Researcher: The binder covers a helical face of a DinB-like domain-containing protein from Paenibacillus, a nonpolar patch edged with polar side chains.

The target is: MTHNEDIRGQIYEAVSGLSSETLNLKPAEGKWSAVQIMEHLYLMEKAITAGIMQALAADSDTTAEPKPYQLTLDRSRFIDAPAHLVPAGEFIPLGDVRARLDQSRAALEAVLAQSDKDIWSRRVYPHPVFGMMDVAQWVDFVGIHEERHLAQLREALAAAV

The starting 63-residue minibinder is: SNNYKDEDELFDELYRRYSERMRKMGLDDEFIRGFIKFFVKNNKEKTFDEAVRLFEKLVKKMQ

Structure prediction before any mutation:
């Protein structure tokens, strides 16, 4: 969680002091605004938390090999978001999307705190690209996914000059 | 089995008390039900009143 906290802090720092109007500007046709990127992070964290809850509910141990989910950082690889993870198109006030992100992080932390850390390597849930991942890999992946989108966010903000 | 008897009562009460607050936070119904179900299974050793008090604290941390 320390790396995940650092990446989330960098996301909040990147948007600090900018107006909701600026943060809702799309950098180009077909590209997400800063607040849409942040809403996508919220939707993804909720989905991961739901998957972790399903993994932790299993009655027996299952392991998974380490997966190369760090490949997610390579932005030259294009992967369309599933429909349920695509942000809405309407205006989102910064305060609202920030609150959503705080809430999804609190929910993830609450789920993890209700479990023994010792079982995280023995409970699994499928990733649509990488296959079965254990809870420890999923927790690390939250930060890796946000780090990919932090780079996208910084590009979107640079284009909104 | 006897496991579902107490668990079902606690689930129903937590959903009744907290689902609307959790929806106002932006959580969808599938997530809310899954979160409550997860909580109930992990706190079955607690009394009903202890579990409700703990859940209130968790929801307050999300607000």
């Amino acid at each position: 969680m320390t790396h995940n906290e650092d990446i989330r802090g960098q996301i909040y720092e990147a948007v600090s002091g900018l107006s909701s109007e600026t943060l809702n500007l799309k950098p180009a046709e077909g590209k997400w605004s800063a607040v849409q990127i942040m809403e996508h992070l919220y939707l993804m964290e909720k989905a991961i938390t739901a998957g972790i809850m399903q993994a932790l509910a299993a009655d027996s141990d299952t392991t998974a090999e380490p997966k190369p989910y760090q490949l997610t950082l390579d932005r030259s690889r294009f992967i369309d978001a599933p429909a349920h993870l695509v942000p809405a198109g309407e205006f989102i006030p910064l305060g609202d999307v920030r609150a959503r992100l705080d809430q999804s992080r609190a929910a993830l932390e609450a789920v993890l705190a209700q479990s023994d850390k010792d079982i995280w390597s023995r409970r699994v849930y499928p990733h649509p690209v990488f296959g079965m991942m254990d809870v420890a890999q999923w927790v690390d992946f939250v930060g890796i996914h946000e780090e990919r989108h932090l780079a996208q966010l910084r590009e979107a903000l640079a284009a909104a000059v | 089995s006897n496991n579902y008897k107490d668990e079902d009562e606690l689930f129903d009460e937590l959903y009744r008390r907290y689902s609307e607050r959790m929806r106002k936070m932006g959580l969808d119904d599938e997530f809310i039900r899954g979160f409550i179900k997860f909580f109930v299974k992990n706190n079955k050793e607690k009394t009903f009143d202890e579990a409700v008090r703990l859940f209130e604290k968790l929801v307050k941390k999300m607000q």

How do they meet?

Modeller: Every structure and outcome here comes from comparing computed models, not from measurement. Phe31, Phe35 and Phe38, on the binder's second helix, surround target Met53, while the preceding loop reaches target Tyr42, Lys46 and Gln103. All swaps are in the binder, and each variant is made from and compared with the incumbent, the best design so far.

Researcher: How does the variant with aspartate in place of Tyr4 and leucine in place of Met62 compare?

Modeller: It is predicted to bind about as the incumbent does, so neither swap stays. Position 4, in helix 1, makes no lasting contact either way. In helix 3, leucine keeps methionine's packing against target Ala106 and Ala107 and adds a backbone hydrogen bond to target Gln103, without evident benefit.

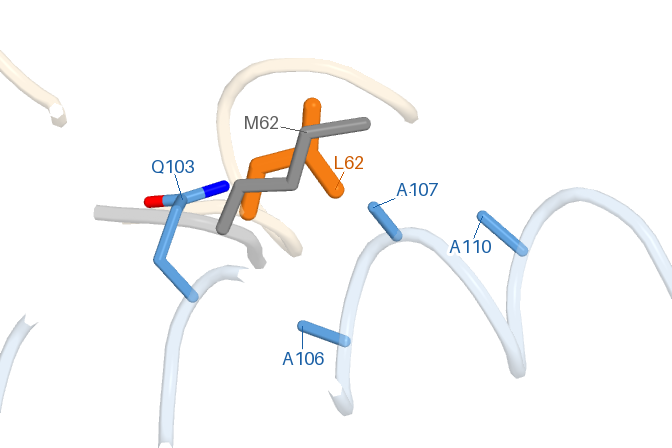
Leucine (new, orange) in place of Met62 (old, gray), beside target Gln103, Ala106 and Ala107 (blue). Here and below, any dashes link polar atoms that lie close in one sampled model; a bond that most other predictions lack is treated as absent in the text.

Researcher: How would you classify tryptophan in place of Phe38 with tyrosine in place of Asn42?

Modeller: Detrimental to predicted affinity. In helix 2, Phe38 nestles among target Met53, Leu56, Val111 and Gln114, and Asn42 grazes that glutamine. The variant cannot be placed reliably, so crowding by the larger side chains is only an inference.

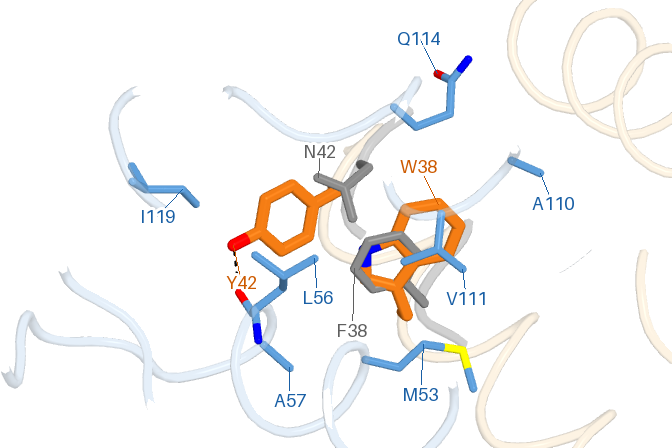
Tryptophan in place of Phe38 and tyrosine in place of Asn42, near target Met53, Leu56 and Gln114.

Researcher: With tryptophan in place of Asp28 and asparagine in place of Met62, does modelled binding drop?

Modeller: No, it holds roughly steady, and the incumbent stays. Tryptophan trades the loop's salt bridge to target Lys46 for packing against target Lys46, Ser104 and Ala107. Asparagine leaves methionine's alanine partners and only brushes target Glu109. The binder shifts, gaining contacts through Phe31 and Phe35 but losing backbone hydrogen bonds to target Tyr42 and Gln103, so gains and losses may cancel.

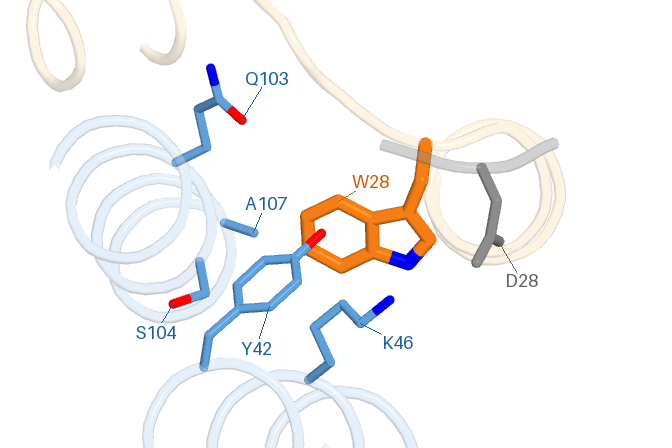
Tryptophan in place of Asp28 near target Lys46, Ser104 and Ala107, with the old binder laid onto the new pose.

Researcher: Does glycine in place of Asp28, with histidine in place of Asn42, undermine the incumbent?

Modeller: Yes, it undermines predicted binding, and no dependable arrangement emerges. Glycine cannot form the salt bridge to target Lys46 and may loosen the loop, but histidine near target Gln114 could also be responsible.

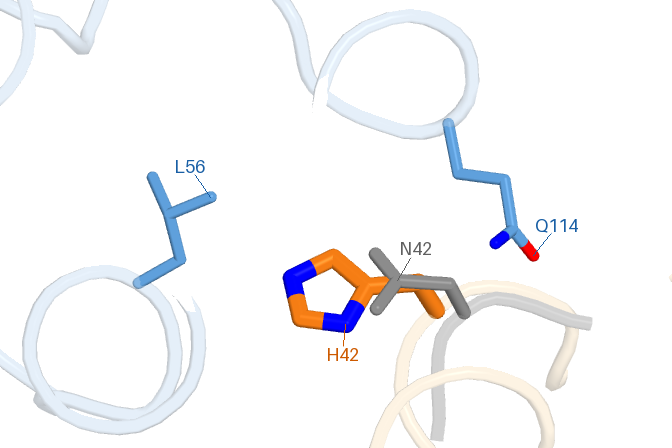
Histidine in place of Asn42, near target Leu56 and Gln114.

Researcher: Is arginine in place of Leu27, with glutamine in place of Asn43, worth pursuing?

Modeller: No, it is predicted to bind worse. Both are loop positions: Leu27 rests against target Gln103, and Asn43 hydrogen-bonds to target Gln114. The new contacts are uncertain. Arginine may be repelled by target Lys46, or the longer glutamine may misalign the hydrogen bond.

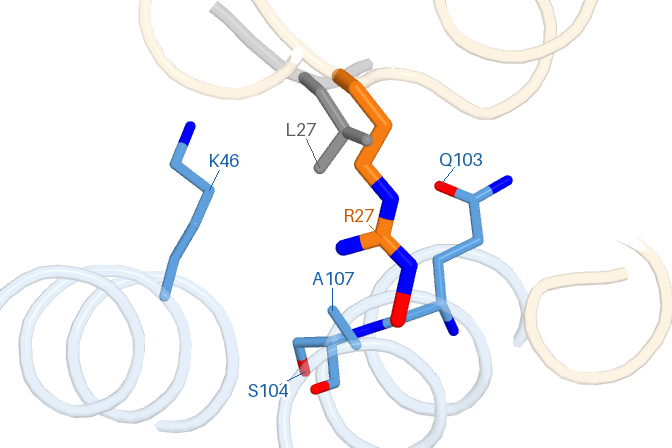
Arginine in place of Leu27, near target Lys46 and Gln103.

Researcher: Describe the variant with methionine in place of Asp28, isoleucine in place of Phe31 and glutamate in place of Phe35.

Modeller: It is expected to bind far more weakly, with no settled position. Phe31 covers target Thr49, Met53 and Ala107, and Phe35 covers target Met53, Ala110 and Val111. Removing both rings and bringing a charge to that greasy surface is plausibly costly, though Asp28's salt bridge goes too.

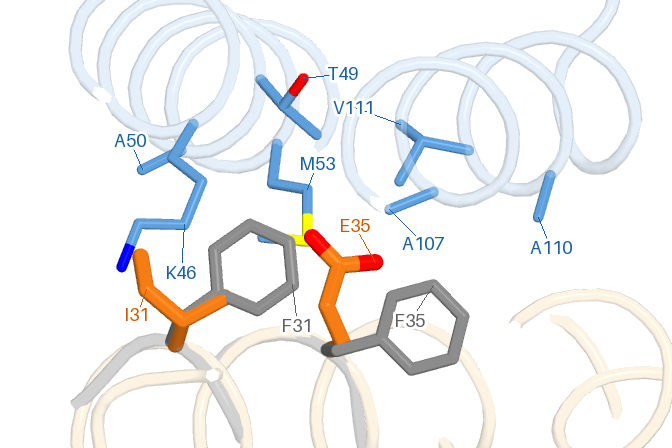
Glutamate in place of Phe35 and isoleucine in place of Phe31, laid onto the earlier pose near target Met53, Ala107 and Val111.

Researcher: Classify tyrosine in place of Phe31, aspartate in place of Asn42 and lysine in place of Leu58.

Modeller: Strongly detrimental to computed affinity, with the geometry unresolved. Asn42 and helix 3's Leu58 only skim the surface around target Gln114. Tyrosine may bury an unpaired hydroxyl where Phe31 sits, but the two new charges could matter as much.

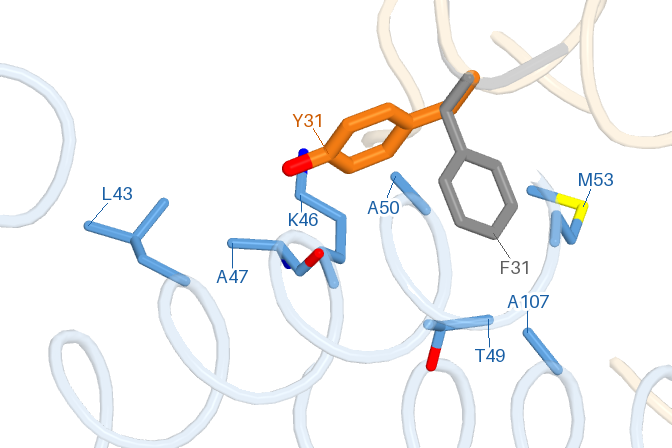
Tyrosine in place of Phe31, laid onto the earlier pose near target Thr49, Met53 and Ala107.

Researcher: Judge leucine in place of Met25 with threonine in place of Leu58: does predicted binding drop?

Modeller: Yes, it drops. Met25, in helix 1, meets target Gln103 through packing and a backbone hydrogen bond. Branched leucine may fit less well, or threonine may weaken helix 3; without a trustworthy placement, contacts cannot decide.

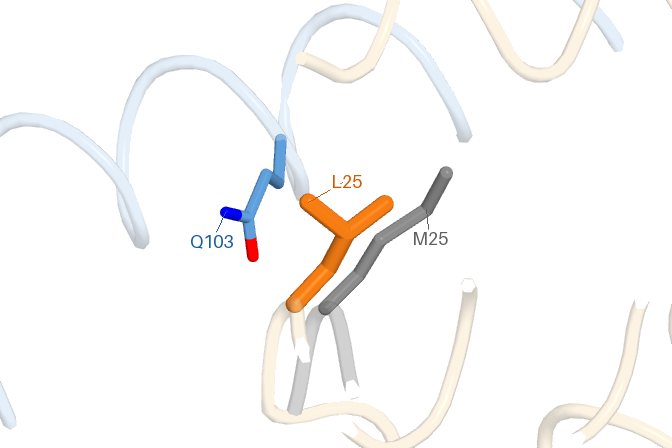
Leucine in place of Met25, beside target Gln103.

Researcher: Does asparagine in place of Gly26, with isoleucine in place of Leu58, undermine what the incumbent does well?

Modeller: No, it builds on it in the predictions and becomes the incumbent. Asparagine keeps the loop's backbone hydrogen bond to target Tyr42, leans on target Arg100 and hydrogen-bonds to target Gln103, which loses its backbone bond with binder Met25. Isoleucine, like leucine, hardly reaches target Ala110 and Gln114. The contacts point toward position 26, but the swaps are not separated.

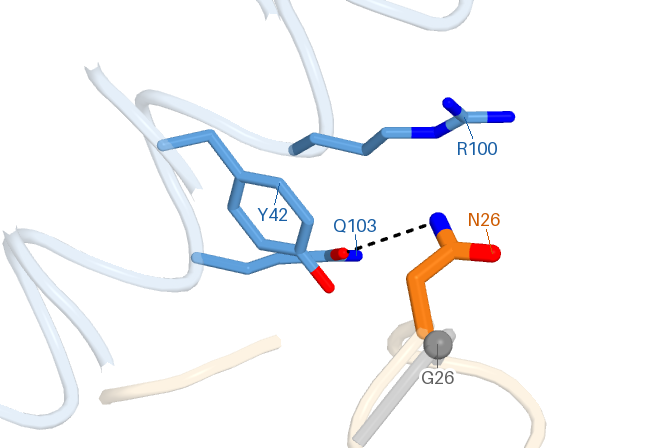
Asparagine in place of Gly26, among target Tyr42, Arg100 and Gln103.

Researcher: Is tryptophan in place of both Asn26 and Asp28 worth pursuing?

Modeller: No, modelled binding is far worse, and the binder finds no clear seat. The side chains that bond to target Gln103 and Lys46 are both gone. Tryptophan at 28 is tolerated in an earlier variant, so bulk at 26, or two large rings together, may be the trouble.

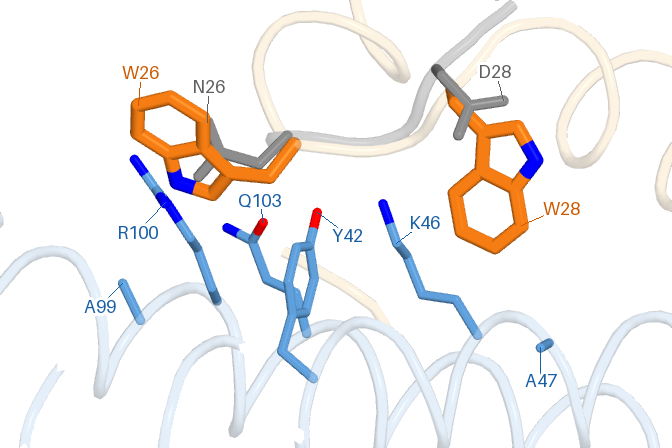
Tryptophan in place of Asn26 and Asp28, near target Tyr42, Lys46 and Arg100.

Researcher: How does threonine in place of Asn26, with serine in place of Thr47, compare?

Modeller: It is predicted to bind much as the incumbent does, so Asn26 stays. Threonine keeps the backbone bond to target Tyr42 and the contact with target Arg100, exchanging the bond to target Gln103 for another to the tyrosine, apparently an even trade. Binder Phe35 also reaches target Ala107. Loop position 47 has no stable contact either way.

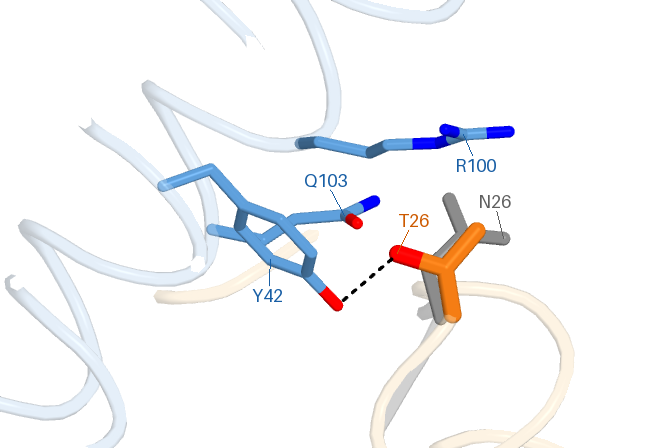
Threonine in place of Asn26, among target Tyr42, Arg100 and Gln103.

Researcher: Are tyrosine in place of Met25, valine in place of Gly34 and tyrosine in place of Phe39 together enhancing, neutral or detrimental?

Modeller: Strongly detrimental to predicted affinity. Met25 lies against target Gln103, while in helix 2 Gly34 and Phe39 lightly touch target Met53 and Gln114, respectively. All three swaps add bulk, which might obstruct docking, but the model is too uncertain to show it.

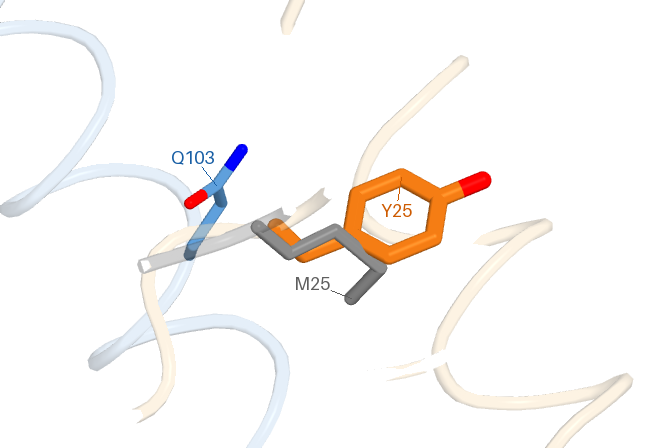
Tyrosine in place of Met25, beside target Gln103.

Researcher: Does computed binding drop with aspartate in place of Met25, tyrosine in place of Phe35 and leucine in place of Phe39?

Modeller: Yes, steeply, leaving no credible arrangement. A hydroxyl may suit Phe35's nonpolar site by target Met53 and Val111 poorly. Aspartate may also forfeit methionine's packing against target Gln103, and leucine's share is unknown.

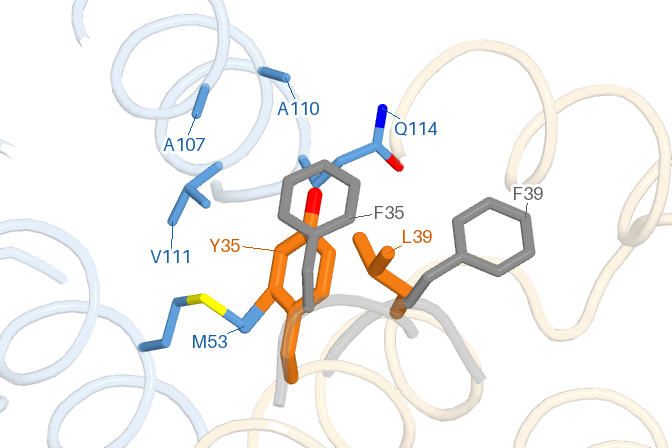
Tyrosine in place of Phe35 and leucine in place of Phe39, near target Met53, Val111 and Gln114.

Researcher: Does arginine in place of Lys41, with asparagine in place of Met62, undermine the incumbent?

Modeller: Yes, predicted binding suffers badly. Lys41, in helix 2, hydrogen-bonds to the backbone of target Ala57 and forms a salt bridge with target Asp59; Met62 covers target Ala106 and Ala107. The new contacts are unresolved. Arginine may fit poorly despite keeping the charge, or asparagine's earlier tolerance may depend on the accompanying Trp28 and shifted pose.

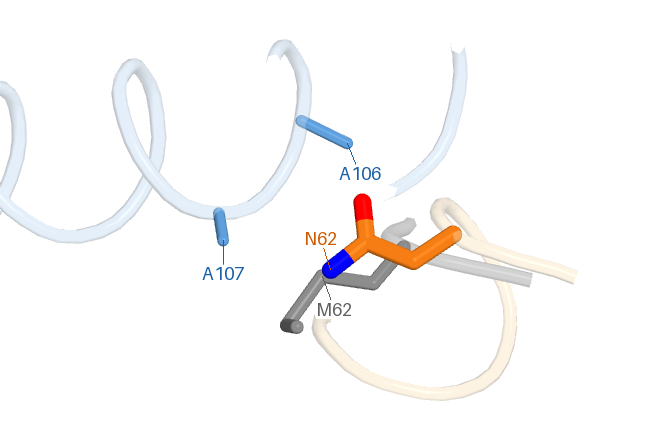
Asparagine in place of Met62, beside target Ala106 and Ala107.

Researcher: Is the variant with glutamate in place of Asp8, histidine in place of Asn26 and phenylalanine in place of Leu27 worth pursuing?

Modeller: Yes, it is predicted to bind better, and all three swaps carry forward. Leu27 by now only grazes target Tyr42 and Lys46, whereas phenylalanine lies against target Lys46, Gln103 and Ala107, plausibly filling spare room. Histidine retains target Tyr42 and Arg100 but loses the bond to target Gln103. Binder Phe35 and Phe39 gain packing against target Ala107 and Gln114, respectively. Position 8, in helix 1, has no persistent contact.

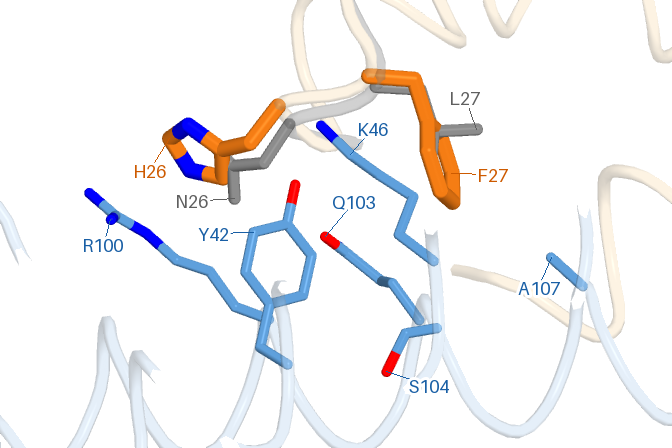
Histidine in place of Asn26 and phenylalanine in place of Leu27, near target Tyr42, Lys46, Arg100 and Gln103.

Researcher: How does methionine in place of Gly34, with histidine in place of Phe39, compare?

Modeller: It is modelled to bind more tightly and becomes the incumbent. Where glycine offers almost nothing, methionine spreads over target Ala50, Met53 and Gln54. Histidine turns packing against target Gln114 into a hydrogen bond, suiting that polar edge. Either swap could be responsible. Target Lys46 gains a backbone bond with binder His26 and loses its salt bridge with binder Asp28, while binder Ile58 settles onto target Ala110.

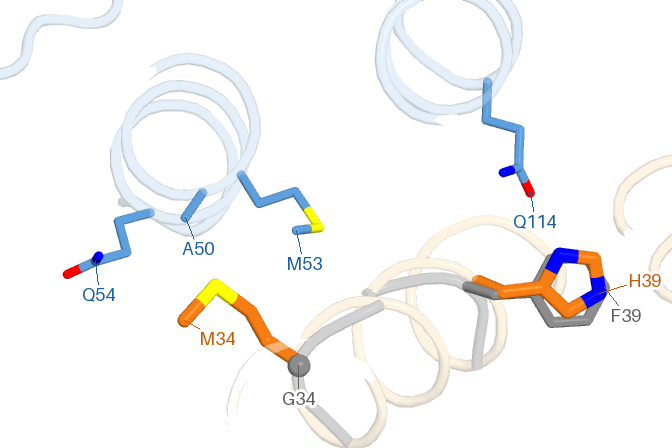
Methionine in place of Gly34 and histidine in place of Phe39, near target Ala50, Met53, Gln54 and Gln114.

Researcher: Classify tyrosine in place of Phe27 with histidine in place of Phe31.

Modeller: Strongly detrimental to predicted affinity. Tyrosine keeps target Lys46 but loses target Gln103 and Ala107. Histidine merely brushes target Lys46 and Ala50, where Phe31 covers target Lys46, Thr49, Met53 and Ala107. Binder Met25 gains a backbone bond to target Tyr42, but binder Phe35 leaves target Ala110. More polar rings seem ill suited here.

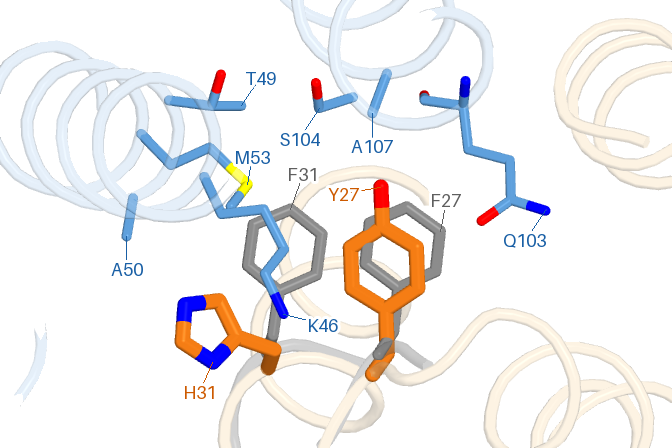
Tyrosine in place of Phe27 and histidine in place of Phe31, near target Lys46, Met53 and Ala107.

Researcher: Which design is best overall?

Modeller: The incumbent carrying Glu8, His26, Phe27, Met34, His39 and Ile58. It is predicted to bind far better than the start, with a confidently modelled interface.

Its sequence is: SNNYKDEEELFDELYRRYSERMRKMHFDDEFIRMFIKFHVKNNKEKTFDEAVRLFEKIVKKMQ

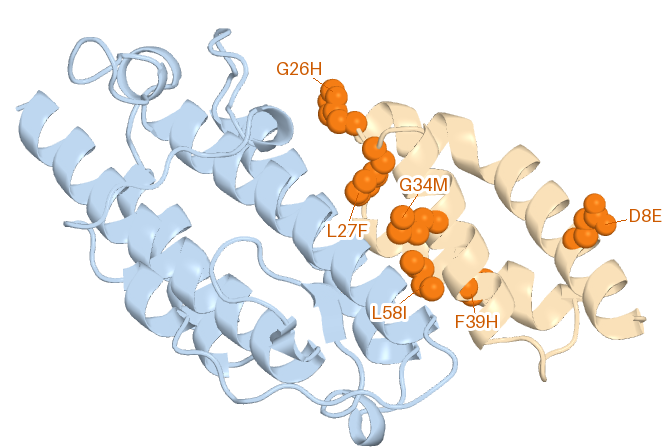
The final complex, target pale blue and binder pale orange, with side chains that differ from the start as orange spheres.

Researcher: What does this target want from a binder?

Modeller: The predictions favor a nonpolar centre: phenylalanines at binder positions 27, 31, 35 and 38 and methionine at 34, covering the surface around target Met53, Ala107 and Val111, flanked by binder Met25, Ile58 and Met62. At the edges they favor hydrogen bonds: a moderately sized polar residue at binder position 26 beside target Tyr42 and Arg100, and binder His39 and Asn43 facing target Gln114. The salt bridge to target Lys46 appears dispensable.

They disfavor charges, hydroxyls or polar rings at binder positions 27, 31 and 35, tryptophan at 26 or 38, and replacing Met25, though each warning rests on swaps made in combination.